# A nanobody against a putative UPF0189 family protein

The target is a putative UPF0189 family protein from Octadecabacter arcticus, possibly a single domain of it. Every structure and binding effect described here is a computational prediction, not a measurement.

Target sequence: MITAKLGDITKIPAQAIVNSANPSLLAGGGVCGAIHRAAGPQLELSCRAIDCIKPGKAVMTNAFELPAEYVIHAVGPRYMDGNRGEADVLAQTYRSICQLVEEHRITSISIPSIETGIYRFPLDLAAEIAIVTLRKFVPESLNATFICFDDATLAAYAERLK

Starting nanobody: QVQLVETGGGLVQAGGSLRLSCATSGFTLSEYSNGWYRQAPGKERELVASIRRSGSTVYADSVKGRFTISRDNAKNTISLEMNSLKPDDTAVYYCNIFDYDTLEYLNWGQGTQVTVSS

Co-folded model of the target and the binder:
């Protein structure tokens, strides 16, 4: 089941929380920074030990002080002009999340709007890619919740879930 | 076949030292992130120390200045020199390698028990 709601992703319990990560996996701004602050210093230490991963990929860590068992660090593309395969890379990012969910038998996930903040991926396109990819690859038994920071984001995801 | 075997644990008094060794096979260690982790009863597994592909090291704050991680690429070993041991260092210690092709850690082994008595 795929749903969307307004909220603070760092406070809503789930088996896994998706982090909109950068390639270095280190704390950034926005939701990434909030996740690192809420998880405590062991999260960033674990990420430093992994080093870098490429856009379109995801890795899983312990969630530490977050209300979850795991964090899925998903690295989306930097949006430039839409003509450099950004949509395909974002779709691959969600596929990478789905692969980890299946491999680790995860039953619930909280997901932010990946790449629509600092990297300025167009919100409507990002929501479409996210929902189409999840509907294609996740089992119906998975509880996937998009946790939206603001009303504009919620509207974009809720409209496409209809 | 890829294998990780931890050795060197034991019982030691507080203030003592131990050297853990991780024998690996099937790897060129410099191409991977290599690390030591530990798990105390009832607690989550945590990173102790890691050597990244660049050769730079990462240490948990709780062990910094007391523990030293090293690797020997010719012998395929990852070592953890542990000095000034404290009762809080009591745990099962594991080595592991992060595989950048699969984006996963290898399967965890049995580990080696370190017990620090007061």
């Amino acid at each position: 089941m795929i749903t969307a709601k307004l909220g603070d992703i760092t406070k809503i319990p789930a088996q896994a929380i998706v982090n909109s990560a950068n390639p270095s996996l280190l704390a950034g701004g926005g939701v990434c920074g909030a996740i690192h602050r809420a998880a405590g210093p062991q999260l960033e230490l674990s990420c430093r030990a992994i080093d870098c991963i490429k856009p379109g990929k995801a890795v899983m860590t312990n969630a530490f002080e977050l209300p979850a068992e795991y964090v899925i660090h998903a690295v989306g593309p930097r949006y430039m002009d839409g003509n450099r395969g950004e949509a395909d890379v974002l779709a691959q990012t969600y596929r990478s999340i789905c692969q980890l969910v299946e491999e680790h038998r995860i039953t619930s996930i909280s997901i932010p709007s990946i790449e629509t903040g600092i990297y300025r991926f167009p919100l409507d396109l990002a929501a479409e890619i996210a929902i189409v990819t999840l509907r294609k690859f996740v089992p119906e038994s998975l509880n996937a919740t998009f946790i939206c920071f603001d009303d504009a984001t919620l509207a974009a995801y809720a409209e496409r879930l209809k | 076949q890829v294998q990780l075997v931890e050795t060197g644990g034991g019982l030691v008094q507080a203030g003592g030292s131990l050297r853990l060794s991780c024998a690996t096979s099937g790897f060129t260690l410099s191409e991977y992130s290599n690390g030591w982790y530990r798990q105390a009863p009832g607690k989550e597994r945590e990173l102790v120390a890691s050597i990244r592909r660049s050769g730079s090291t990462v240490y948990a704050d709780s062990v910094k200045g007391r523990f030293t991680i090293s690797r020997d690429n010719a012998k395929n070993t990852i070592s953890l020199e542990m000095n000034s041991l404290k009762p809080d260092d009591t745990a099962v210690y594991y080595c592991n390698i992060f595989d950048y092709d699969t984006l996963e850690y290898l399967n965890w082994g049995q580990g080696t028990q370190v017990t620090v008595s007061s």

Residues are numbered sequentially along each chain, without antibody-specific numbering.

The nanobody's framework L47 and CDR2 residues S50 and V58 lie against the target helix bearing L45, R48 and A49. S33 in CDR1 and Y100 in CDR3 hydrogen-bond to the backbone at that helix's end. Further CDR3 residues reach the target's K57–V59 strand and its E103 and H104. Each candidate is compared with the template, the best design so far.

## The binder's CDR loops

The first candidate combines R53I in CDR2 with Y100F in CDR3. R53 grazes target D51 and C52, while Y100 rests against target I50 and hydrogen-bonds to its backbone. Predicted affinity decreases sharply, and no reliable pose emerges. Both replacements remove polar groups facing the target, a plausible cost that cannot be assigned to either alone.

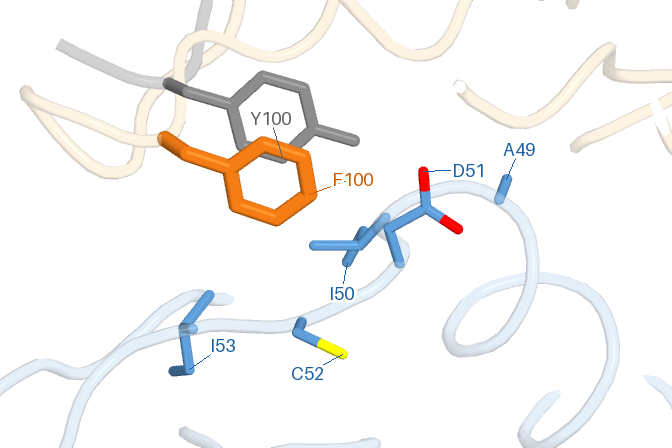
Y100F near target I50, D51 and C52, with the old side chain gray, the new one orange and target residues blue. Here and below, any dashes link polar atoms that lie close in one sampled model; the text follows the consensus of the predictions, so the two can differ.

Next come S50V and F98E. Binder S50 touches target A49, and F98 covers target I50 and V59. This is a far poorer predicted binder, with no dependable placement. A carboxylate probably suits that hydrophobic patch badly, although the branched valine may contribute.

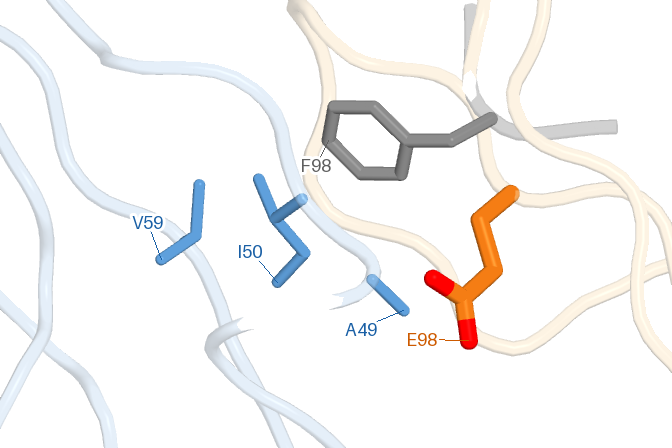
F98E beside target A49, I50 and V59.

L106A shortens a CDR3 residue that has no lasting contact with the target. The modelled interface improves, and this becomes the template. Alanine makes no steady contact either, so the contacts do not explain the gain.

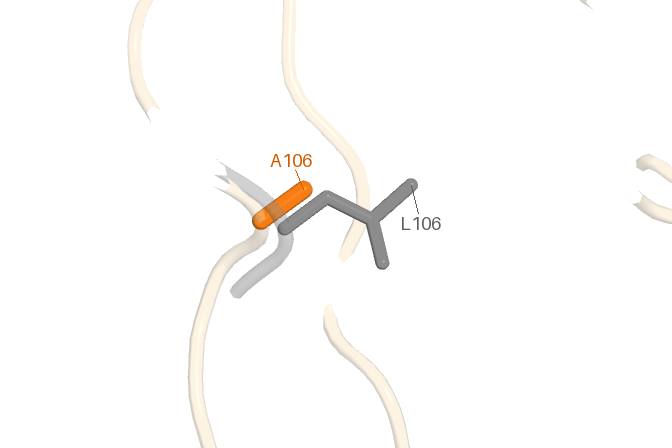
L106A, with no target residue close enough to draw.

S33F and Y100I replace binder residues that hydrogen-bond to the backbone of target A49 and I50, respectively. The calculation strongly disfavors the pair and cannot settle on a pose. Neither new side chain can form hydrogen bonds, and phenylalanine may also crowd the helix end.

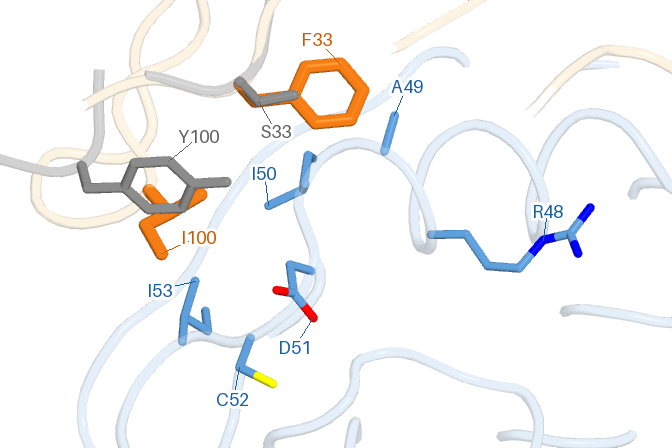
Y100I and S33F, laid onto the earlier design's pose, near target R48 through I53.

R52M in CDR2 is paired with Y105L in CDR3. R52 hydrogen-bonds to the backbone of target R48, and Y105 only brushes target I50. Predicted affinity falls steeply, leaving the binder's position uncertain. Losing the arginine's hydrogen bond is a possible cause, though it is not tested separately.

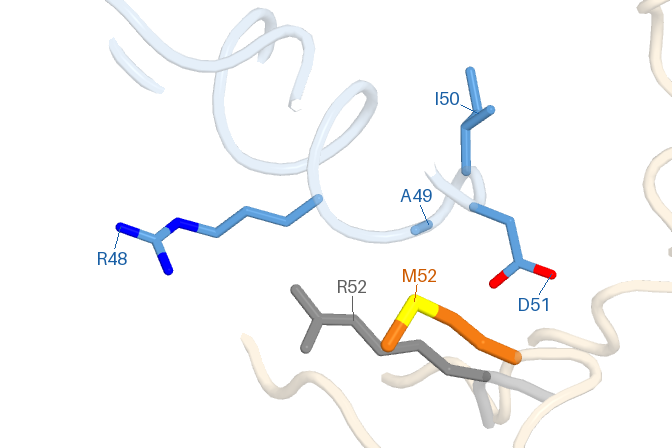
R52M near target R48, A49, I50 and D51.

## The target's helices and strand

The next candidate carries V58I and E104R. Binder V58 touches target L45 and R48; binder E104 hydrogen-bonds to target H104 but sits near the like-charged target E103. The pair is predicted to stabilize the complex and enters the template. I58 additionally reaches target A49, which binder S50 stops touching. R104 lies against target L100 and forms a salt bridge with E103. Turning repulsion into attraction is the likeliest benefit, but the isoleucine may share the credit.

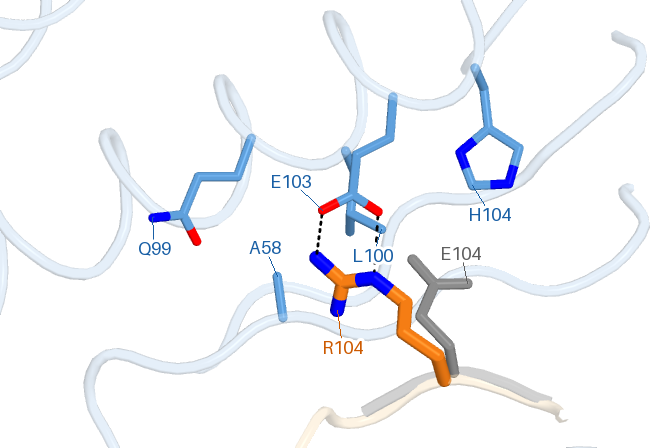
E104R near target L100, E103 and H104.

Y100H and L103T both alter CDR3, where Y100 meets target I50 and L103 contacts target K57 and V59. Predicted affinity increases, and both are carried forward. H100 keeps the hydrogen bond to the I50 backbone and leans on target D51. T103 touches target I53 and K57 and hydrogen-bonds to the backbone of target A58. Binder S33 and S50 gain bonds to the backbone of target I50 and A49, respectively, while framework contacts with target Q42 disappear. The smaller, polar side chains may together let the binder seat more closely.

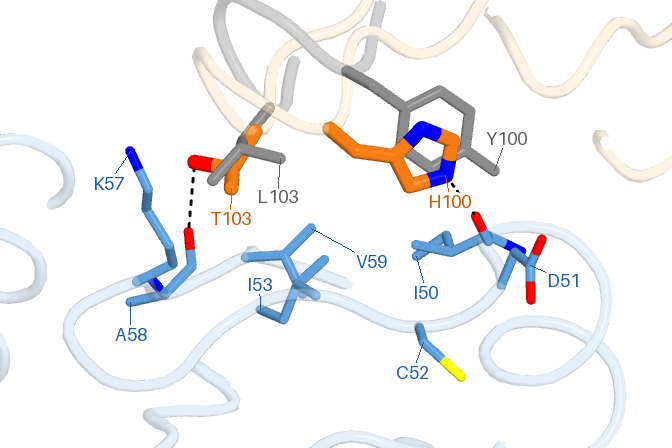
L103T and Y100H among target I50, D51, I53, K57 and A58.

## The end of the target helix and the D51 loop

R53Y replaces a binder arginine that now lies against target D51, forms a salt bridge with it and hydrogen-bonds to the backbone of target C52. The modelled interface deteriorates greatly. Tyrosine still touches D51, and binder S54 and H100 gain hydrogen bonds, but the salt bridge goes, as do the bonds from S33 and S50 to the helix end. The arginine's charge and reach seem to hold this region in register.

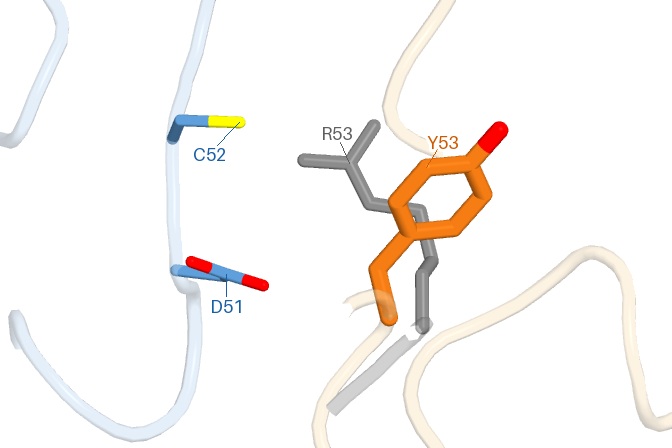
R53Y beside target D51 and C52.

S33N changes the serine that bonds to the backbone of target A49 and I50. The result is a poorer predicted binder. Asparagine keeps those bonds, yet binder S50 loses its hydrogen bond to A49 and binder R52 its salt bridge with target D51. The longer side chain probably displaces its neighbors.

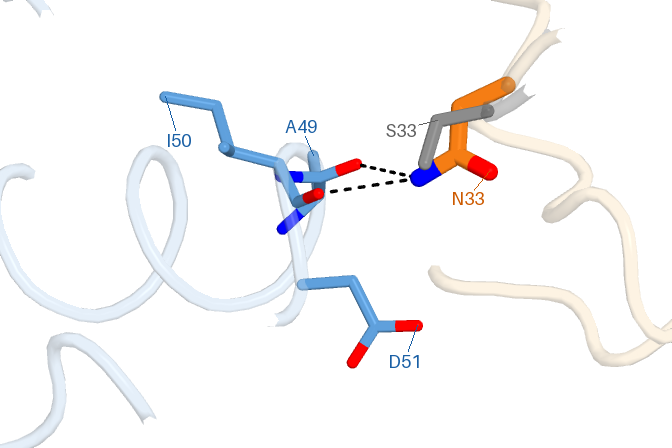
S33N near target A49, I50 and D51.

S50G is combined with H100Y, a return to the starting tyrosine. S50 touches target A49 and bonds to its backbone, while H100 meets target I50 and D51. The calculation disfavors this candidate. Glycine has no steady contact; tyrosine keeps the I50 bond and reaches target C52, but binder R53 loses contacts with that loop. Either the missing serine hydroxyl or the larger ring could be responsible.

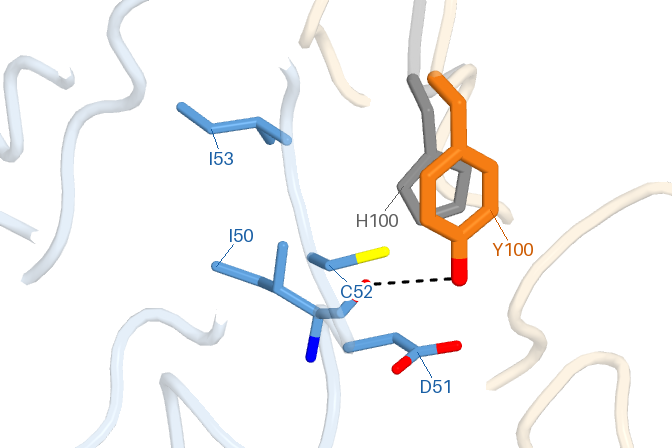
H100Y near target I50, D51, C52 and I53.

## Across the binding face

D101W and R104K come together in CDR3. D101 bonds through its backbone to target K57, and R104 contacts target L100 and pairs with target E103. Predicted affinity decreases substantially. The backbone bond and salt bridge survive, but lysine misses L100 and binder T103 leaves target I53. A positive charge at 104 is apparently not enough here, though the bulky tryptophan may be the real obstacle.

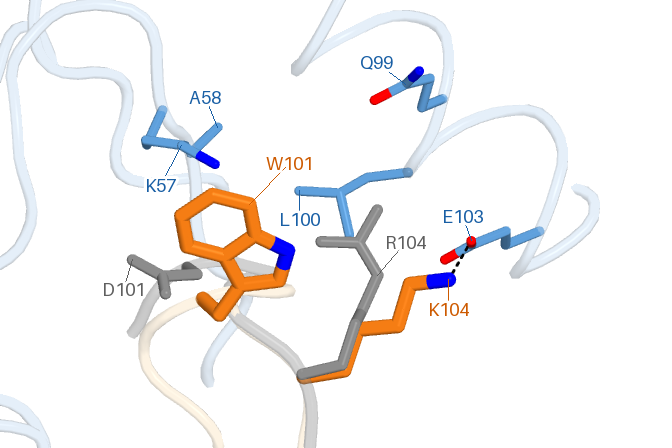
R104K and D101W near target K57, L100 and E103.

S33K puts a long, charged side chain where serine bonds to the backbone of target A49 and I50. It is predicted to destabilize the complex severely. Lysine touches both but bonds only to A49. Binder S50 loses hold of A49, and R52 loses its salt bridge with target D51. As with asparagine, the space seems too tight.

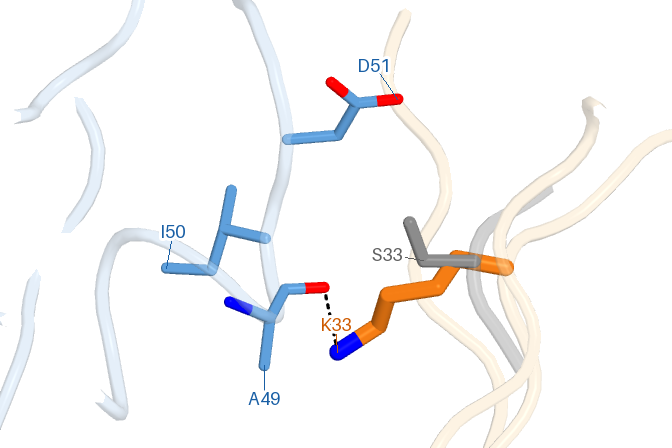
S33K beside target A49, I50 and D51.

F98Y adds a hydroxyl to the ring covering target I50 and V59, and D101N neutralizes the residue whose backbone bonds to target K57. This is a much poorer predicted binder, without a trustworthy pose. Burying a hydroxyl against hydrophobic residues could be costly, as could removing a negative charge near the lysine.

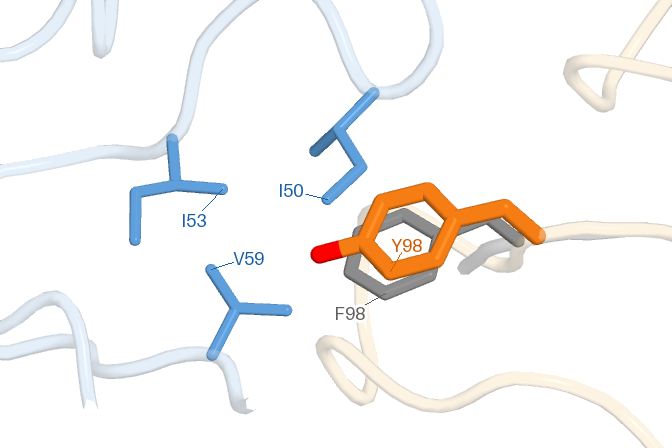
F98Y near target I50, I53 and V59.

S50M and D101Q replace the binder residues bonded to target A49 and K57, respectively. The calculation disfavors them heavily. Q101 keeps the backbone bond and methionine still touches A49, but neither position 50 nor S33 now bonds to the helix end, and binder L47 loses A49. Methionine may wedge the surfaces apart, although the lost aspartate could also matter.

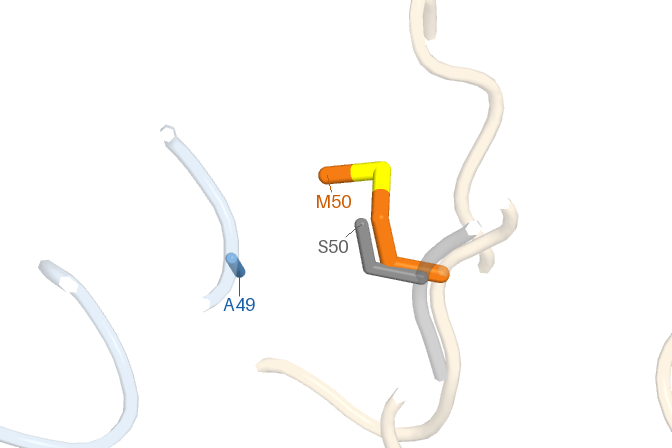
S50M beside target A49.

S33D accompanies I58L. S33 bonds to the backbone of target A49 and I50, and binder I58 touches target L45 and R48. The modelled interface deteriorates markedly. Leucine keeps its contacts and adds A49. Aspartate bonds to the backbone of target D51 instead, close to that residue's own negative charge, and binder S50, R53 and H100 lose their previous backbone partners. Repulsion and rearrangement around position 33 are the likelier cause.

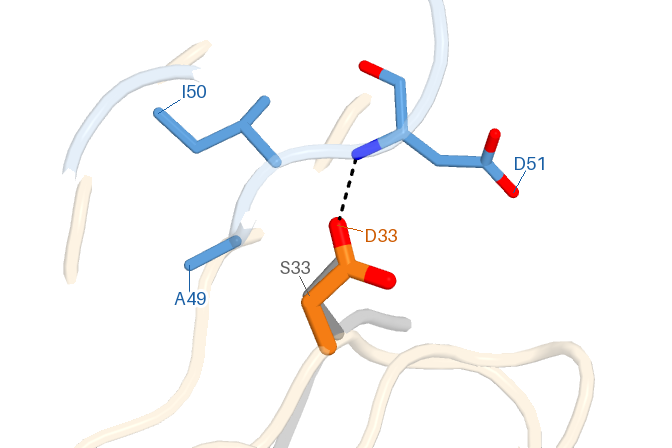
S33D near target A49, I50 and D51.

S33A and T103I each remove a hydroxyl: S33 bonds to the target's helix end, and T103 to the backbone of target A58. Predicted affinity decreases by a wide margin. Alanine scarcely reaches target A49 and I50. Isoleucine adds contact with target V59 but loses the A58 bond, and binder D101 releases target K57. Extra hydrophobic contact apparently cannot repay the lost hydrogen bonds.

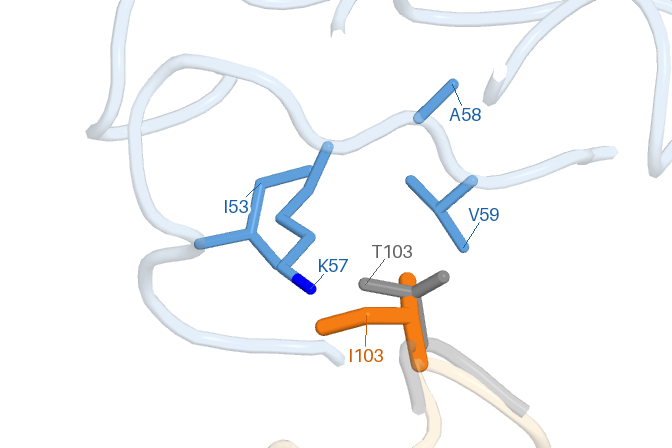
T103I near target I53, K57, A58 and V59.

R53H shortens the binder residue that forms a salt bridge with target D51 and bonds to the backbone of target C52. The calculation strongly disfavors it. Histidine hydrogen-bonds to D51 without a salt bridge, and binder S33 and S50 lose their bonds to target A49. This echoes tyrosine, suggesting that a polar ring cannot stand in for arginine.

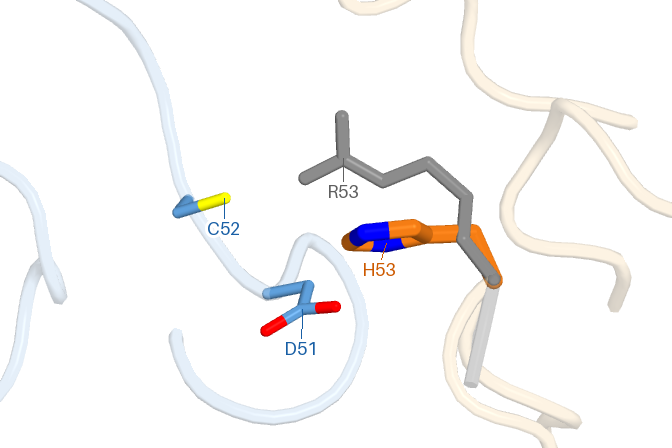
R53H beside target D51 and C52.

## The complex as a whole

The best design carries V58I, Y100H, L103T, E104R and L106A. It is a far better predicted binder than the start, and its interface is modelled with confidence.

Final nanobody: QVQLVETGGGLVQAGGSLRLSCATSGFTLSEYSNGWYRQAPGKERELVASIRRSGSTIYADSVKGRFTISRDNAKNTISLEMNSLKPDDTAVYYCNIFDHDTTRYANWGQGTQVTVSS

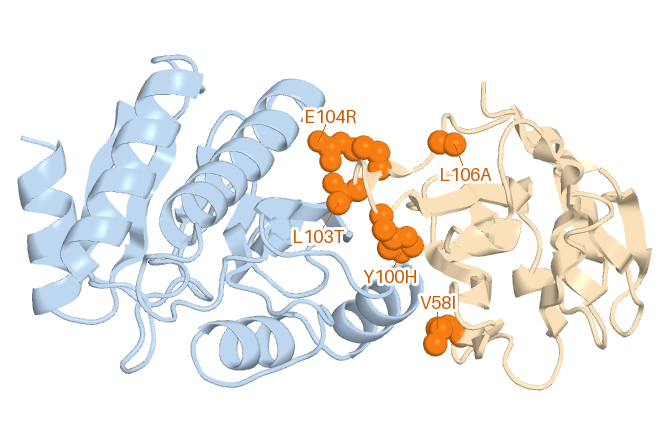
The final complex, with the target pale blue, the binder pale orange and side chains that differ from the start as orange spheres.

The predictions favor small hydrogen-bond donors against the backbone of target A49 and I50: serine at binder position 33 and, less certainly, at 50. Target D51 is best met by arginine at binder position 53, with R52 and H100 alongside. Hydrophobic binder residues L47, I58 and F98 cover target L45, A49, I50 and V59. Along the target strand, the favored design uses the backbone of D101 and the hydroxyl of T103, while its R104 complements target L100 and E103. Most of these preferences come from paired replacements and remain tentative individually.

The calculations argue most directly against larger side chains at binder position 33 and rings at 53. They also suggest avoiding acidic residues near target D51 or E103, polar groups at binder position 98, and trading hydrogen bonds to the target backbone for hydrophobic bulk.